How can an antibody grip a site where exposed aromatic rings sit among charged side chains and bare backbone? This is the problem posed by a DUF6429 domain-containing protein from Pseudomonadota, whose site is a loop flanked by helices and strands. Nonpolar surfaces favor burial, while polar groups need new partners for the water they lose. All structures and binding effects described here are computed estimates, and none has been tested by experiment.

The target sequence is: MKPGDTAQNRPKQENEGKMALDTDKIDDAALAILSLTLHYGDQIWKGVDWAITDRLHDKSLIENPRCKAKSLTLTPEGIERARAILEREFRMAE

The starting antibody Fv is: VH: EVQLVQSGAEVKKPGESLKISCKGSGYSFTSFPIGWVRQMPGKGLEWMGVIAIIPSDARYSPSFQGQVTISADKSITTAYLQWSSLKASDTAMYYCARPDSRTGRELEYWGQGTLVTVSS VL: DIVMTQTPLSSPVTLGQPASISCRSSQSLLKSTGYTFLSWLQQRPGQPPRLLIYKVSNRLSGVPDRFSGSGAGTDFTLKISRVEAEDVGVYYCMQMSGDHPTFGGGTKVEIK

Co-folded model of the target and the binder:
Amino acid sequence: MKPGDTAQNRPKQENEGKMALDTDKIDDAALAILSLTLHYGDQIWKGVDWAITDRLHDKSLIENPRCKAKSLTLTPEGIERARAILEREFRMAE
Amino acid sequence: EVQLVQSGAEVKKPGESLKISCKGSGYSFTSFPIGWVRQMPGKGLEWMGVIAIIPSDARYSPSFQGQVTISADKSITTAYLQWSSLKASDTAMYYCARPDSRTGRELEYWGQGTLVTVSS
Amino acid sequence: DIVMTQTPLSSPVTLGQPASISCRSSQSLLKSTGYTFLSWLQQRPGQPPRLLIYKVSNRLSGVPDRFSGSGAGTDFTLKISRVEAEDVGVYYCMQMSGDHPTFGGGTKVEIK
Repeated sequence: MKPGDTAQNRPKQENEGKMALDTDKIDDAALAILSLTLHYGDQIWKGVDWAITDRLHDKSLIENPRCKAKSLTLTPEGIERARAILEREFRMAE
Repeated sequence: EVQLVQSGAEVKKPGESLKISCKGSGYSFTSFPIGWVRQMPGKGLEWMGVIAIIPSDARYSPSFQGQVTISADKSITTAYLQWSSLKASDTAMYYCARPDSRTGRELEYWGQGTLVTVSS
Repeated sequence: DIVMTQTPLSSPVTLGQPASISCRSSQSLLKSTGYTFLSWLQQRPGQPPRLLIYKVSNRLSGVPDRFSGSGAGTDFTLKISRVEAEDVGVYYCMQMSGDHPTFGGGTKVEIK
């Protein structure tokens, strides 16, 4: 039952650059960047894709990102991790 | 060392515009927000608002929303407080300060203050 | 708005004697995360405010140990165990647990 199948319309199977991204590194970078907006103790500006903030929430680094507030709340672990990433990866050499 | 240096004192008339500045030095300017505090003569402190330098977005206390504009220019490491039309009740000392919520040391660093006098 | 009420308004103190300043908030400053963002500031005559205490009881580096903060919920206290001439000024509590920061009305400490 396959005579009419026109699979030839599929894109050519060139290797399209299968770039696997390390989402843990993406999430760390996002957490560090967002922490630059920390204000009022534990609040950060919203500003990244929902997939990233959902993963940060799954890691217990932020409170529920799907609330109506303009800001996101970092957990104590999220604040400390952001600080550690900034120190380890983003501090300028002395 | 971290320093916040504000623009000099201003004497203005009601209805005039004004933009005062707060220049940060000794730290990565884009890595911390800048807040603004008003102190009317003989009175206490009032929080006006805060700006994240990136994405250059401000949040205001309710009584100041729509009354002032907080902005920043990262290329010259400077934050601003601006009025489009001053009132006599805007006469006050204005301070900038740097929150550091990552350590919890909120407002460890302050500018020297800018006195704004609005009178006919 | 969280209202911060300070008492006393003025605290004249003999040199070397203690001073105690109260700050009461209109609602609890305890966040669901377990943090309480309550700070104490000192403003000496003619100077900008200076941070003394953050998160209720943590002294900033360089602040003498005669200053201590305590409290929880809605009630907070700044104590100066032995007042010195350099402690003259106005002291403010400040909260950052609510939707926006608010300050107490200030307490003037002066030598009598």

Antibody residues carry H: for the heavy chain or L: for the light chain and are numbered sequentially along each chain. Target residues have no prefix. Each variant is made from the parent, meaning the best design so far, and compared with it.

What does H:P33->V do in CDR-H1, where the proline only grazes L36 and L38?

Predicted affinity rises, and this variant becomes the parent. The valine rests against T37 and H39, where a target helix gives way to the loop. Its compact, branched side chain probably fills space that the proline ring leaves open.

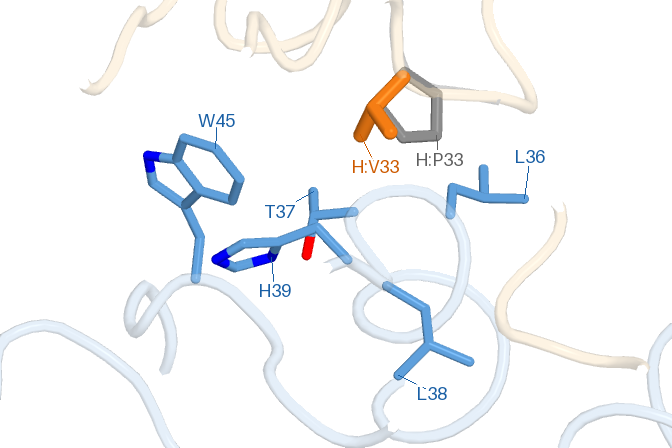
H:P33->V is shown near T37 and H39, with the old side chain gray, the new one orange and target residues blue. These views use one predicted model apiece and draw its polar contacts as dashes; the text counts only contacts that most of the models share.

In CDR-H3, H:S101 lies against L38, H39 and G41 and hydrogen-bonds to the G41 backbone. What follows from H:S101->W?

The modelled interaction is about as strong as before, so the parent stays. Tryptophan contacts L36, L38 and L86, and its backbone hydrogen-bonds to R83. The new nonpolar contact may simply offset the loss of serine's hold on the loop.

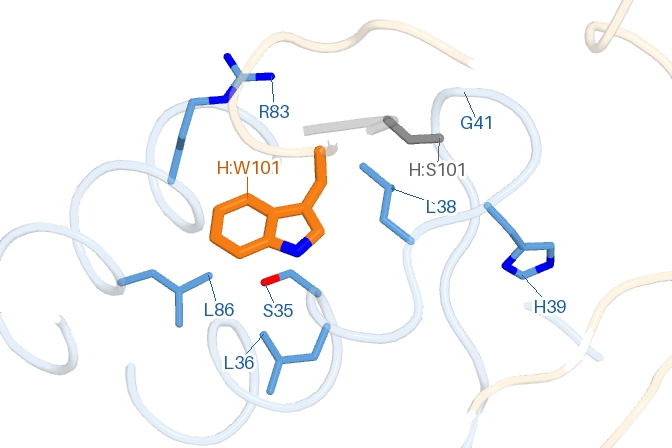
H:S101->W is shown with L36, L38, H39, G41, R83 and L86.

How does H:I54->L fare in CDR-H2, where the isoleucine just brushes T37?

Predicted affinity is essentially unchanged, and isoleucine is kept. Leucine finds no lasting contact, although neighboring H:P55 now meets T37. With so little target surface in reach, the difference in branching seems to matter little.

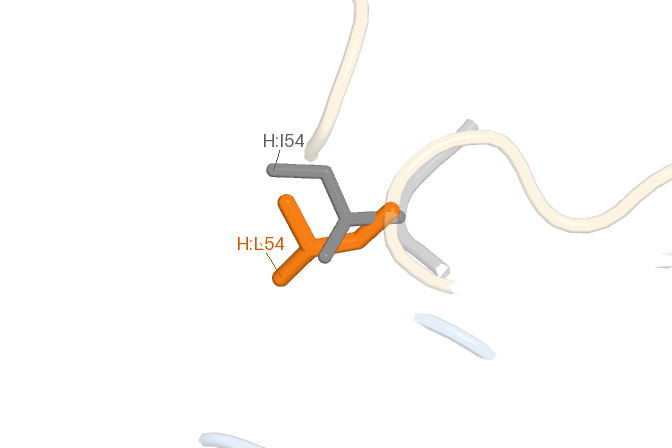
H:I54->L is shown with no target residue close enough to draw.

L:K31 in CDR-L1 forms a salt bridge with D42. What is the effect of L:K31->E?

Predicted affinity falls sharply, and the change is dropped. The variant cannot be placed reliably on the target. The likely cause is that an attractive charge pair becomes two neighboring carboxylates that repel each other.

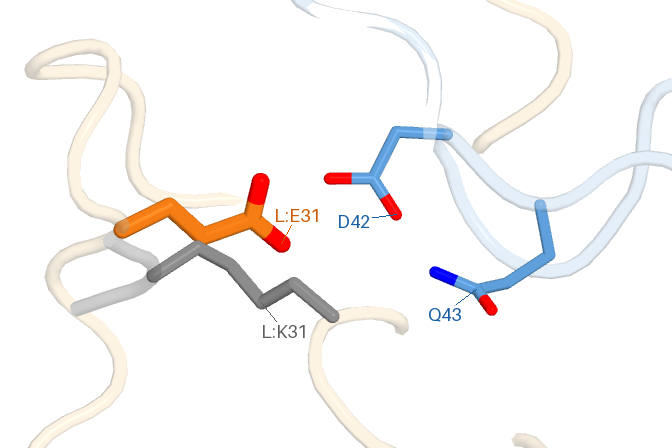
L:K31->E is laid onto the parent's pose beside D42 and Q43.

What happens with L:M96->I, at a CDR-L3 methionine that lies against Y40?

The modelled interaction gets weaker, so methionine stays. Isoleucine still touches Y40, and L:H100 gains contact with it too, so the contacts alone do not explain the loss. A stiff, beta-branched side chain may follow the ring less closely than flexible methionine does.

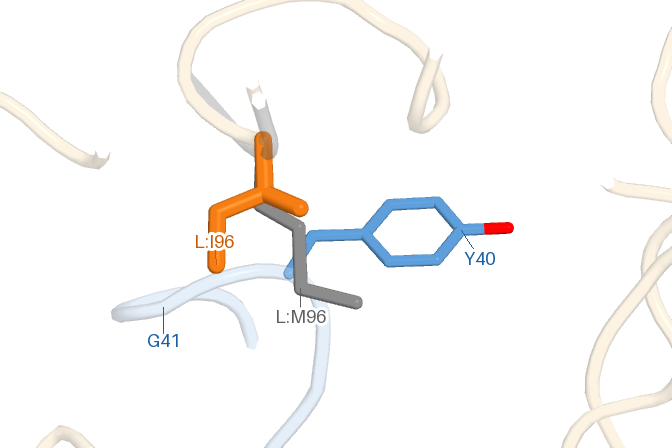
L:M96->I is shown next to Y40 and G41.

H:A52 in CDR-H2 sits against T37 and W45. Where does H:A52->F lead?

Predicted affinity falls, and the parent keeps alanine. Phenylalanine reaches H39 as well as T37 and W45, and H:P55 gains contact with W45. However, H:V33 loses H39, and H:R59 loses both its contact with W45 and its hydrogen bond to S71. The ring appears to make room for itself at its neighbors' expense.

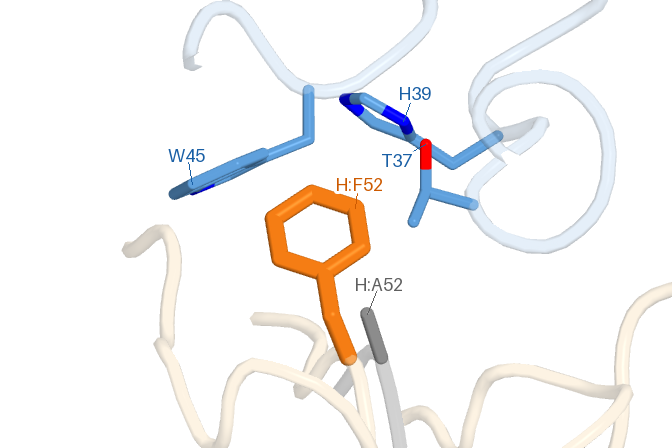
H:A52->F is shown among T37, H39 and W45.

What comes of pairing H:V50->I in CDR-H2 with L:M96->A, when both original residues touch Y40?

The modelled interaction gets much weaker, and neither change is kept. No dependable binding geometry emerges. Adding bulk on one side of Y40 while removing it on another may distort the pocket between the chains, but the pair does not reveal each change's share.

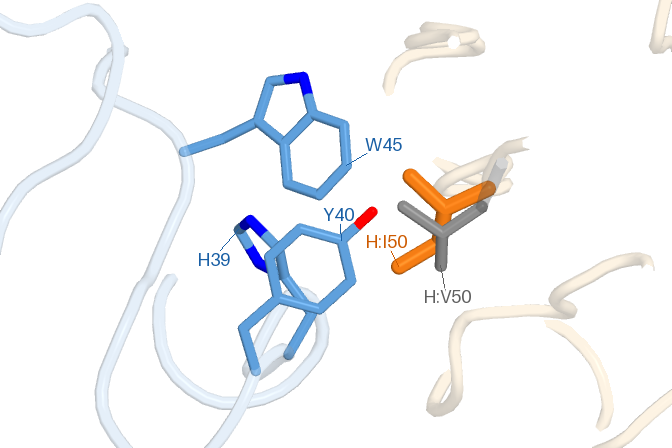
H:V50->I is laid onto the parent's pose near H39, Y40 and W45.

H:R102 in CDR-H3 hydrogen-bonds to the S35 backbone and contacts L38 and L86, while L:F37 in CDR-L1 covers G41 and D42. What do H:R102->Y and L:F37->I do together?

Predicted affinity falls, leaving the parent in place. Tyrosine preserves arginine's contacts, adds another hydrogen bond to S35, and lies against S35 and R83. Isoleucine holds G41 but loses D42. Elsewhere, L:H100 meets Y40 and H:R59 leaves K70. Poorer coverage of the loop could outweigh the gains along the helices, though neither change is tested alone.

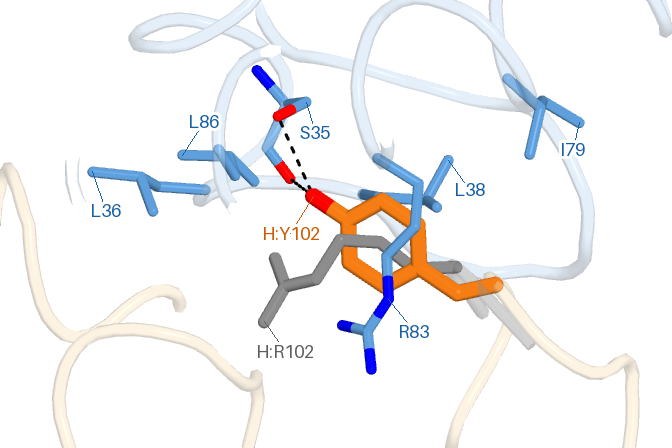
H:R102->Y is shown with S35, L38, R83 and L86.

How about H:D57->I, at a CDR-H2 aspartate that both touches and hydrogen-bonds to W45?

Predicted affinity holds about level, and aspartate stays. Isoleucine keeps the contact without the hydrogen bond. H:R59 shifts from K70 and S71 to hydrogen-bond with H39 and lie against Y40, a rearrangement that may make up the difference.

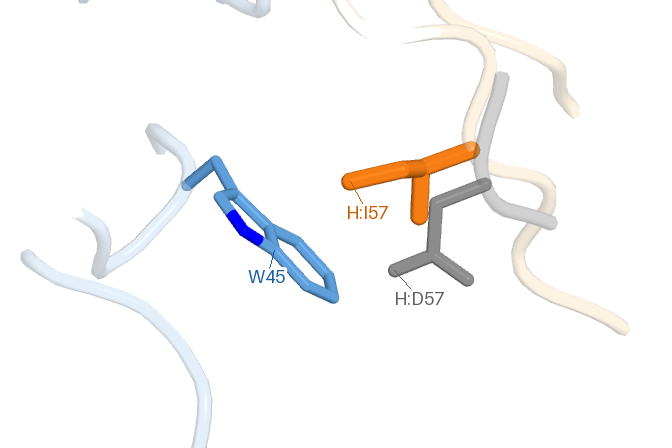
H:D57->I is shown beside W45.

What does H:V50->Y bring to the position where valine rests against Y40?

The result is a weaker modelled interaction, and valine is retained. Tyrosine touches H39, Y40 and W45 and hydrogen-bonds to H39 and W45, while H:I54, H:P55 and L:H100 also gain contacts. Yet H:D57 loses its hydrogen bond to W45, and H:R59 loses K70. The large ring probably crowds the site, so that the added contacts come at the cost of a good fit.

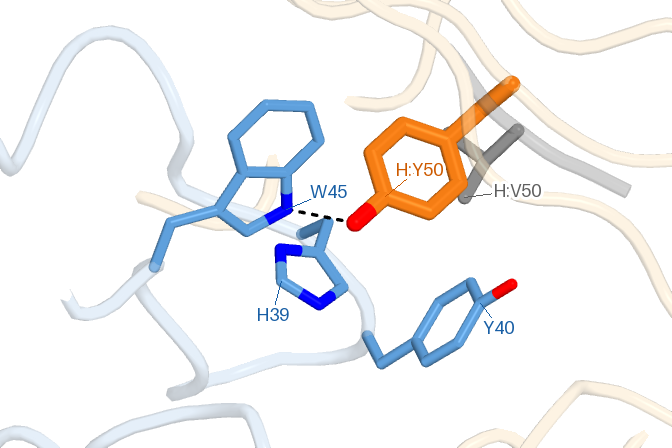
H:V50->Y is shown with H39, Y40 and W45.

The parent's H:V33 contacts T37 and H39. How does H:V33->F compare?

Predicted affinity falls steeply, so valine remains. The model offers no trustworthy arrangement of the complex. Taken with the proline and valine results, this suggests a space that accepts a small branched group but cannot hold a phenyl ring.

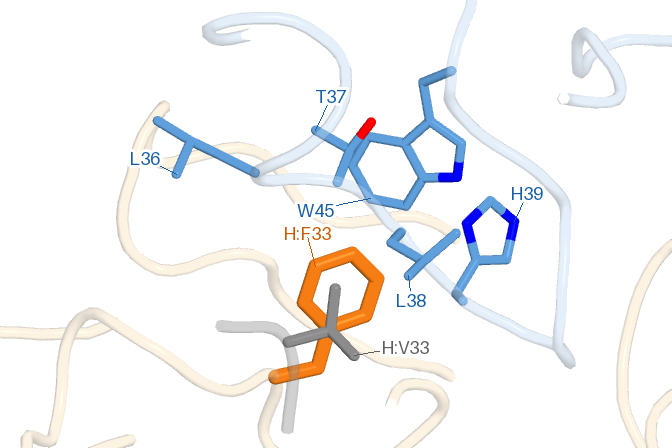
H:V33->F is shown with L36, T37, L38, H39 and W45.

In CDR-H2, H:A52 contacts T37 and W45, while H:P55 only skims them. What if H:A52->G is combined with H:P55->M?

The modelled interaction hardly changes in strength, and the pair is set aside. Glycine scarcely reaches W45, methionine takes up contact with both T37 and W45, and H:I54 meets L36. Coverage of the same patch seems to pass from one position to the other with little net gain.

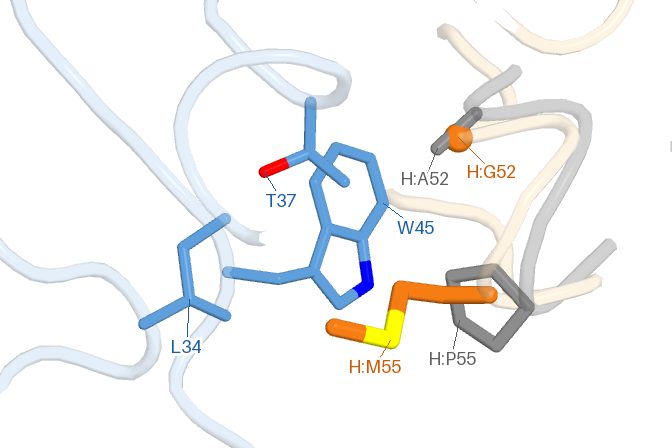
H:P55->M and H:A52->G are shown near L34, T37 and W45.

What is the result of H:S31->M, at a CDR-H1 serine that makes only glancing contact with L36?

The modelled interaction gets stronger, making this variant the new parent. Methionine only brushes L36 and L86, so the contacts offer no clear explanation. A flexible nonpolar side chain may suit the neighborhood of these leucines better than a hydroxyl does.

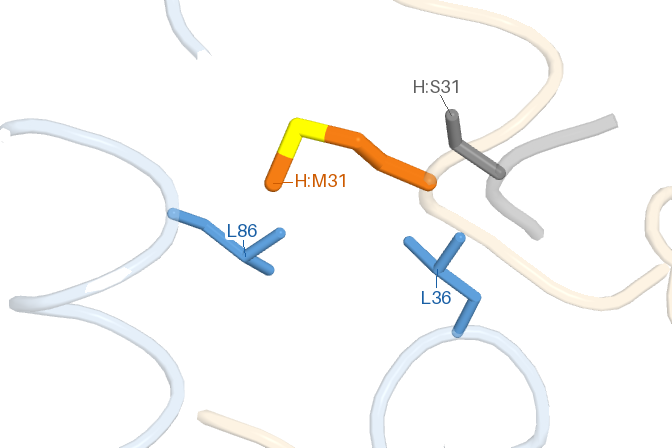
H:S31->M is shown with L36 and L86.

How does the design respond to L:M96->G, at the methionine that contacts Y40?

There is a large fall in predicted affinity, and the change is discarded. The variant has no reliably modelled binding position. Glycine has no side chain, so it probably removes a wall of the Y40 pocket and may also loosen CDR-L3.

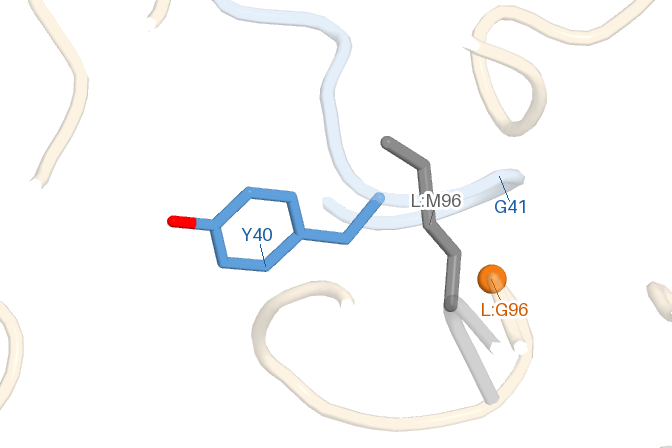
L:M96->G is laid onto the parent's pose beside Y40 and G41.

And what does L:M96->T do at that same contact with Y40?

The modelled interaction gets far weaker, and methionine again stays. The geometry of the complex is too uncertain to assign contacts. Threonine is branched like isoleucine but smaller and polar, and the series suggests that this position needs nonpolar reach as well as flexibility.

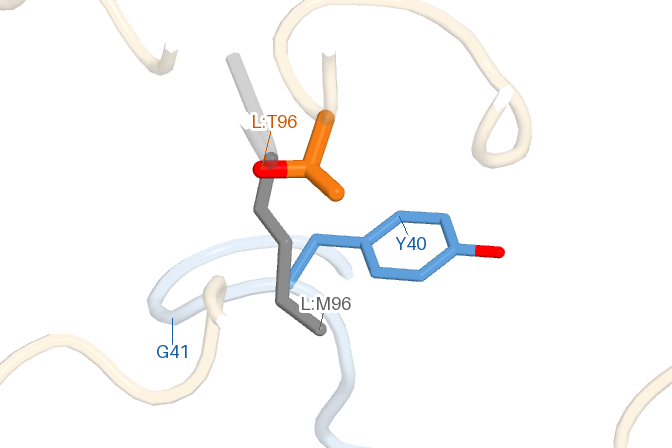
L:M96->T is shown near Y40 and G41.

H:T30 in CDR-H1 lightly touches L36. What happens with H:T30->R?

Predicted affinity falls a long way, and threonine is kept. Arginine makes no persistent contact, but the interface shifts. H:F29 meets L36 and H:M31 meets I33 and T37, while H:A52 loses T37. The hydrogen bonds from H:D57 to W45 and from H:R102 to the S35 backbone also disappear. The long, charged side chain may reshape CDR-H1 or tilt the antibody, disturbing contacts well beyond its own position.

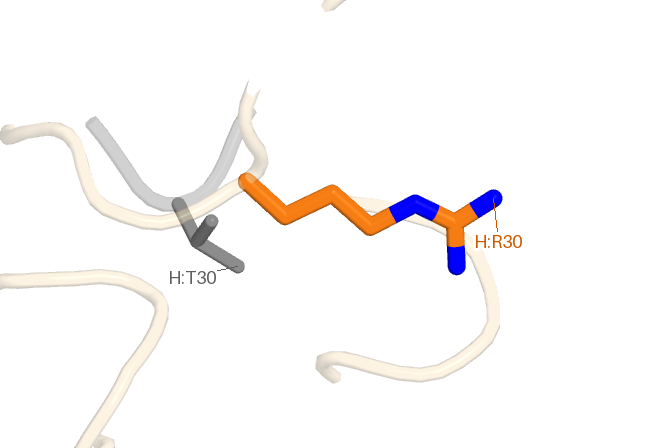
H:T30->R is shown with the parent laid onto the variant's pose and no target residue near enough to draw.

H:P55 grazes T37, and L:Y35 in CDR-L1 lies against P76. What do H:P55->I and L:Y35->S do in combination?

Predicted affinity rises, and both changes pass into the parent. Isoleucine settles against T37 and W45, whereas serine hardly reaches P76 and L:T33 loses a hydrogen bond to D42. Extra nonpolar coverage of T37 and W45, this time with H:A52 intact, is a plausible reason, but the gain cannot be assigned to either change alone.

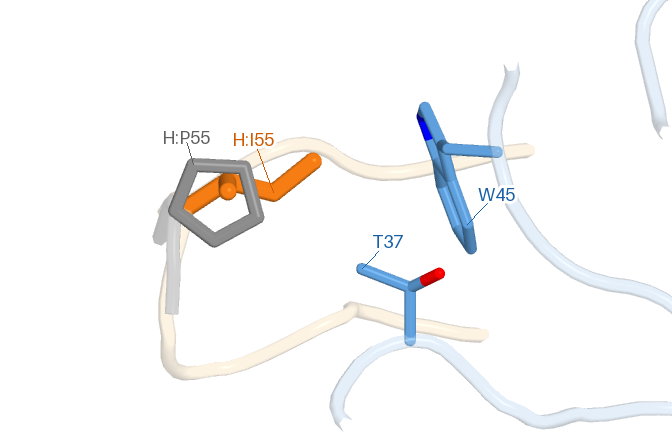
H:P55->I is shown beside T37 and W45.

What about H:I55's parent taking L:H100->M in CDR-L3, where the histidine only skims Y40?

Predicted affinity stays about the same, so histidine remains. Methionine makes fuller contact with Y40. Other residues already surround that ring, which may leave little to gain from further coverage.

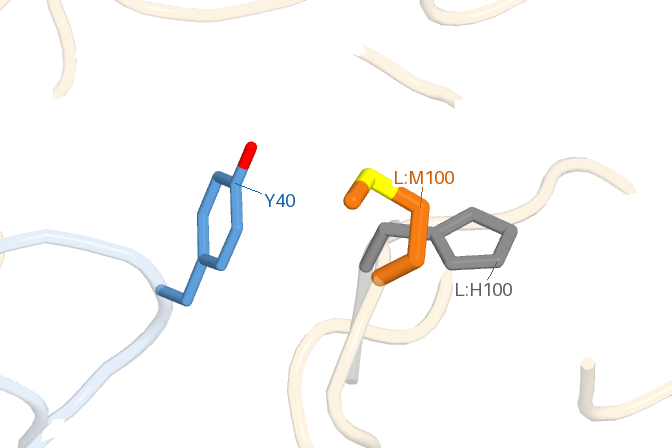
L:H100->M is shown next to Y40.

Which design ranks highest overall?

It carries H:S31->M, H:P33->V, H:P55->I and L:Y35->S. Its predicted affinity is far above that of the starting design, and its interface is modelled with confidence.

Its sequence is: VH: EVQLVQSGAEVKKPGESLKISCKGSGYSFTMFVIGWVRQMPGKGLEWMGVIAIIISDARYSPSFQGQVTISADKSITTAYLQWSSLKASDTAMYYCARPDSRTGRELEYWGQGTLVTVSS VL: DIVMTQTPLSSPVTLGQPASISCRSSQSLLKSTGSTFLSWLQQRPGQPPRLLIYKVSNRLSGVPDRFSGSGAGTDFTLKISRVEAEDVGVYYCMQMSGDHPTFGGGTKVEIK

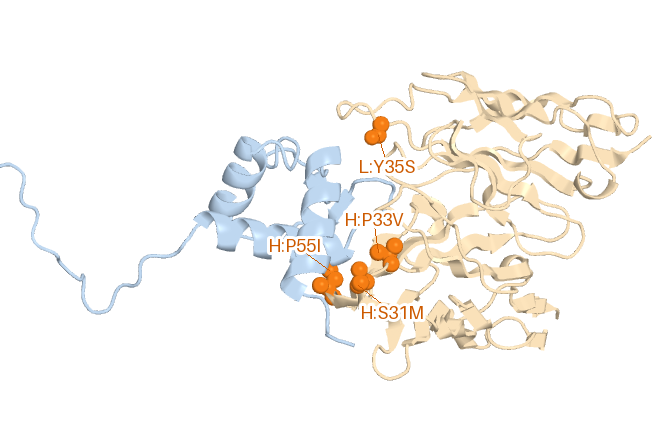
The whole final complex is shown with the target pale blue, the antibody pale orange and the side chains that differ from the start as orange spheres.

What does this target want from a binder?

The predictions favor a fitted, largely nonpolar pocket for Y40, built from framework residue H:W47, which also hydrogen-bonds to it, together with H:V50, L:M96 and L:P101. Long, flexible methionine is preferred at L:96, and compact valine at H:50. Around T37, H39 and W45, the favored arrangement has small side chains at H:V33 and H:A52, with a larger aliphatic one at H:I55. Methionine is also preferred to serine at H:31, on the rim.

Polar partners complete the modelled interface. L:K31 supplies a positive charge for D42, with L:F37 covering the loop beside it. H:S101 and H:E106 hydrogen-bond to the G41 backbone, H:R102 to the S35 backbone, and H:R59 to S71 and the K70 backbone. There is some latitude at H:54, H:57, H:101 and L:100, where the replacements tried leave predicted affinity about level.

The predictions argue against aromatic bulk at H:33, H:50 and H:52, short or beta-branched residues at L:96, a negative charge at L:31, and arginine at H:30. They favor filling gaps with nonpolar side chains of suitable size while leaving the Y40 pocket and the D42 salt bridge intact.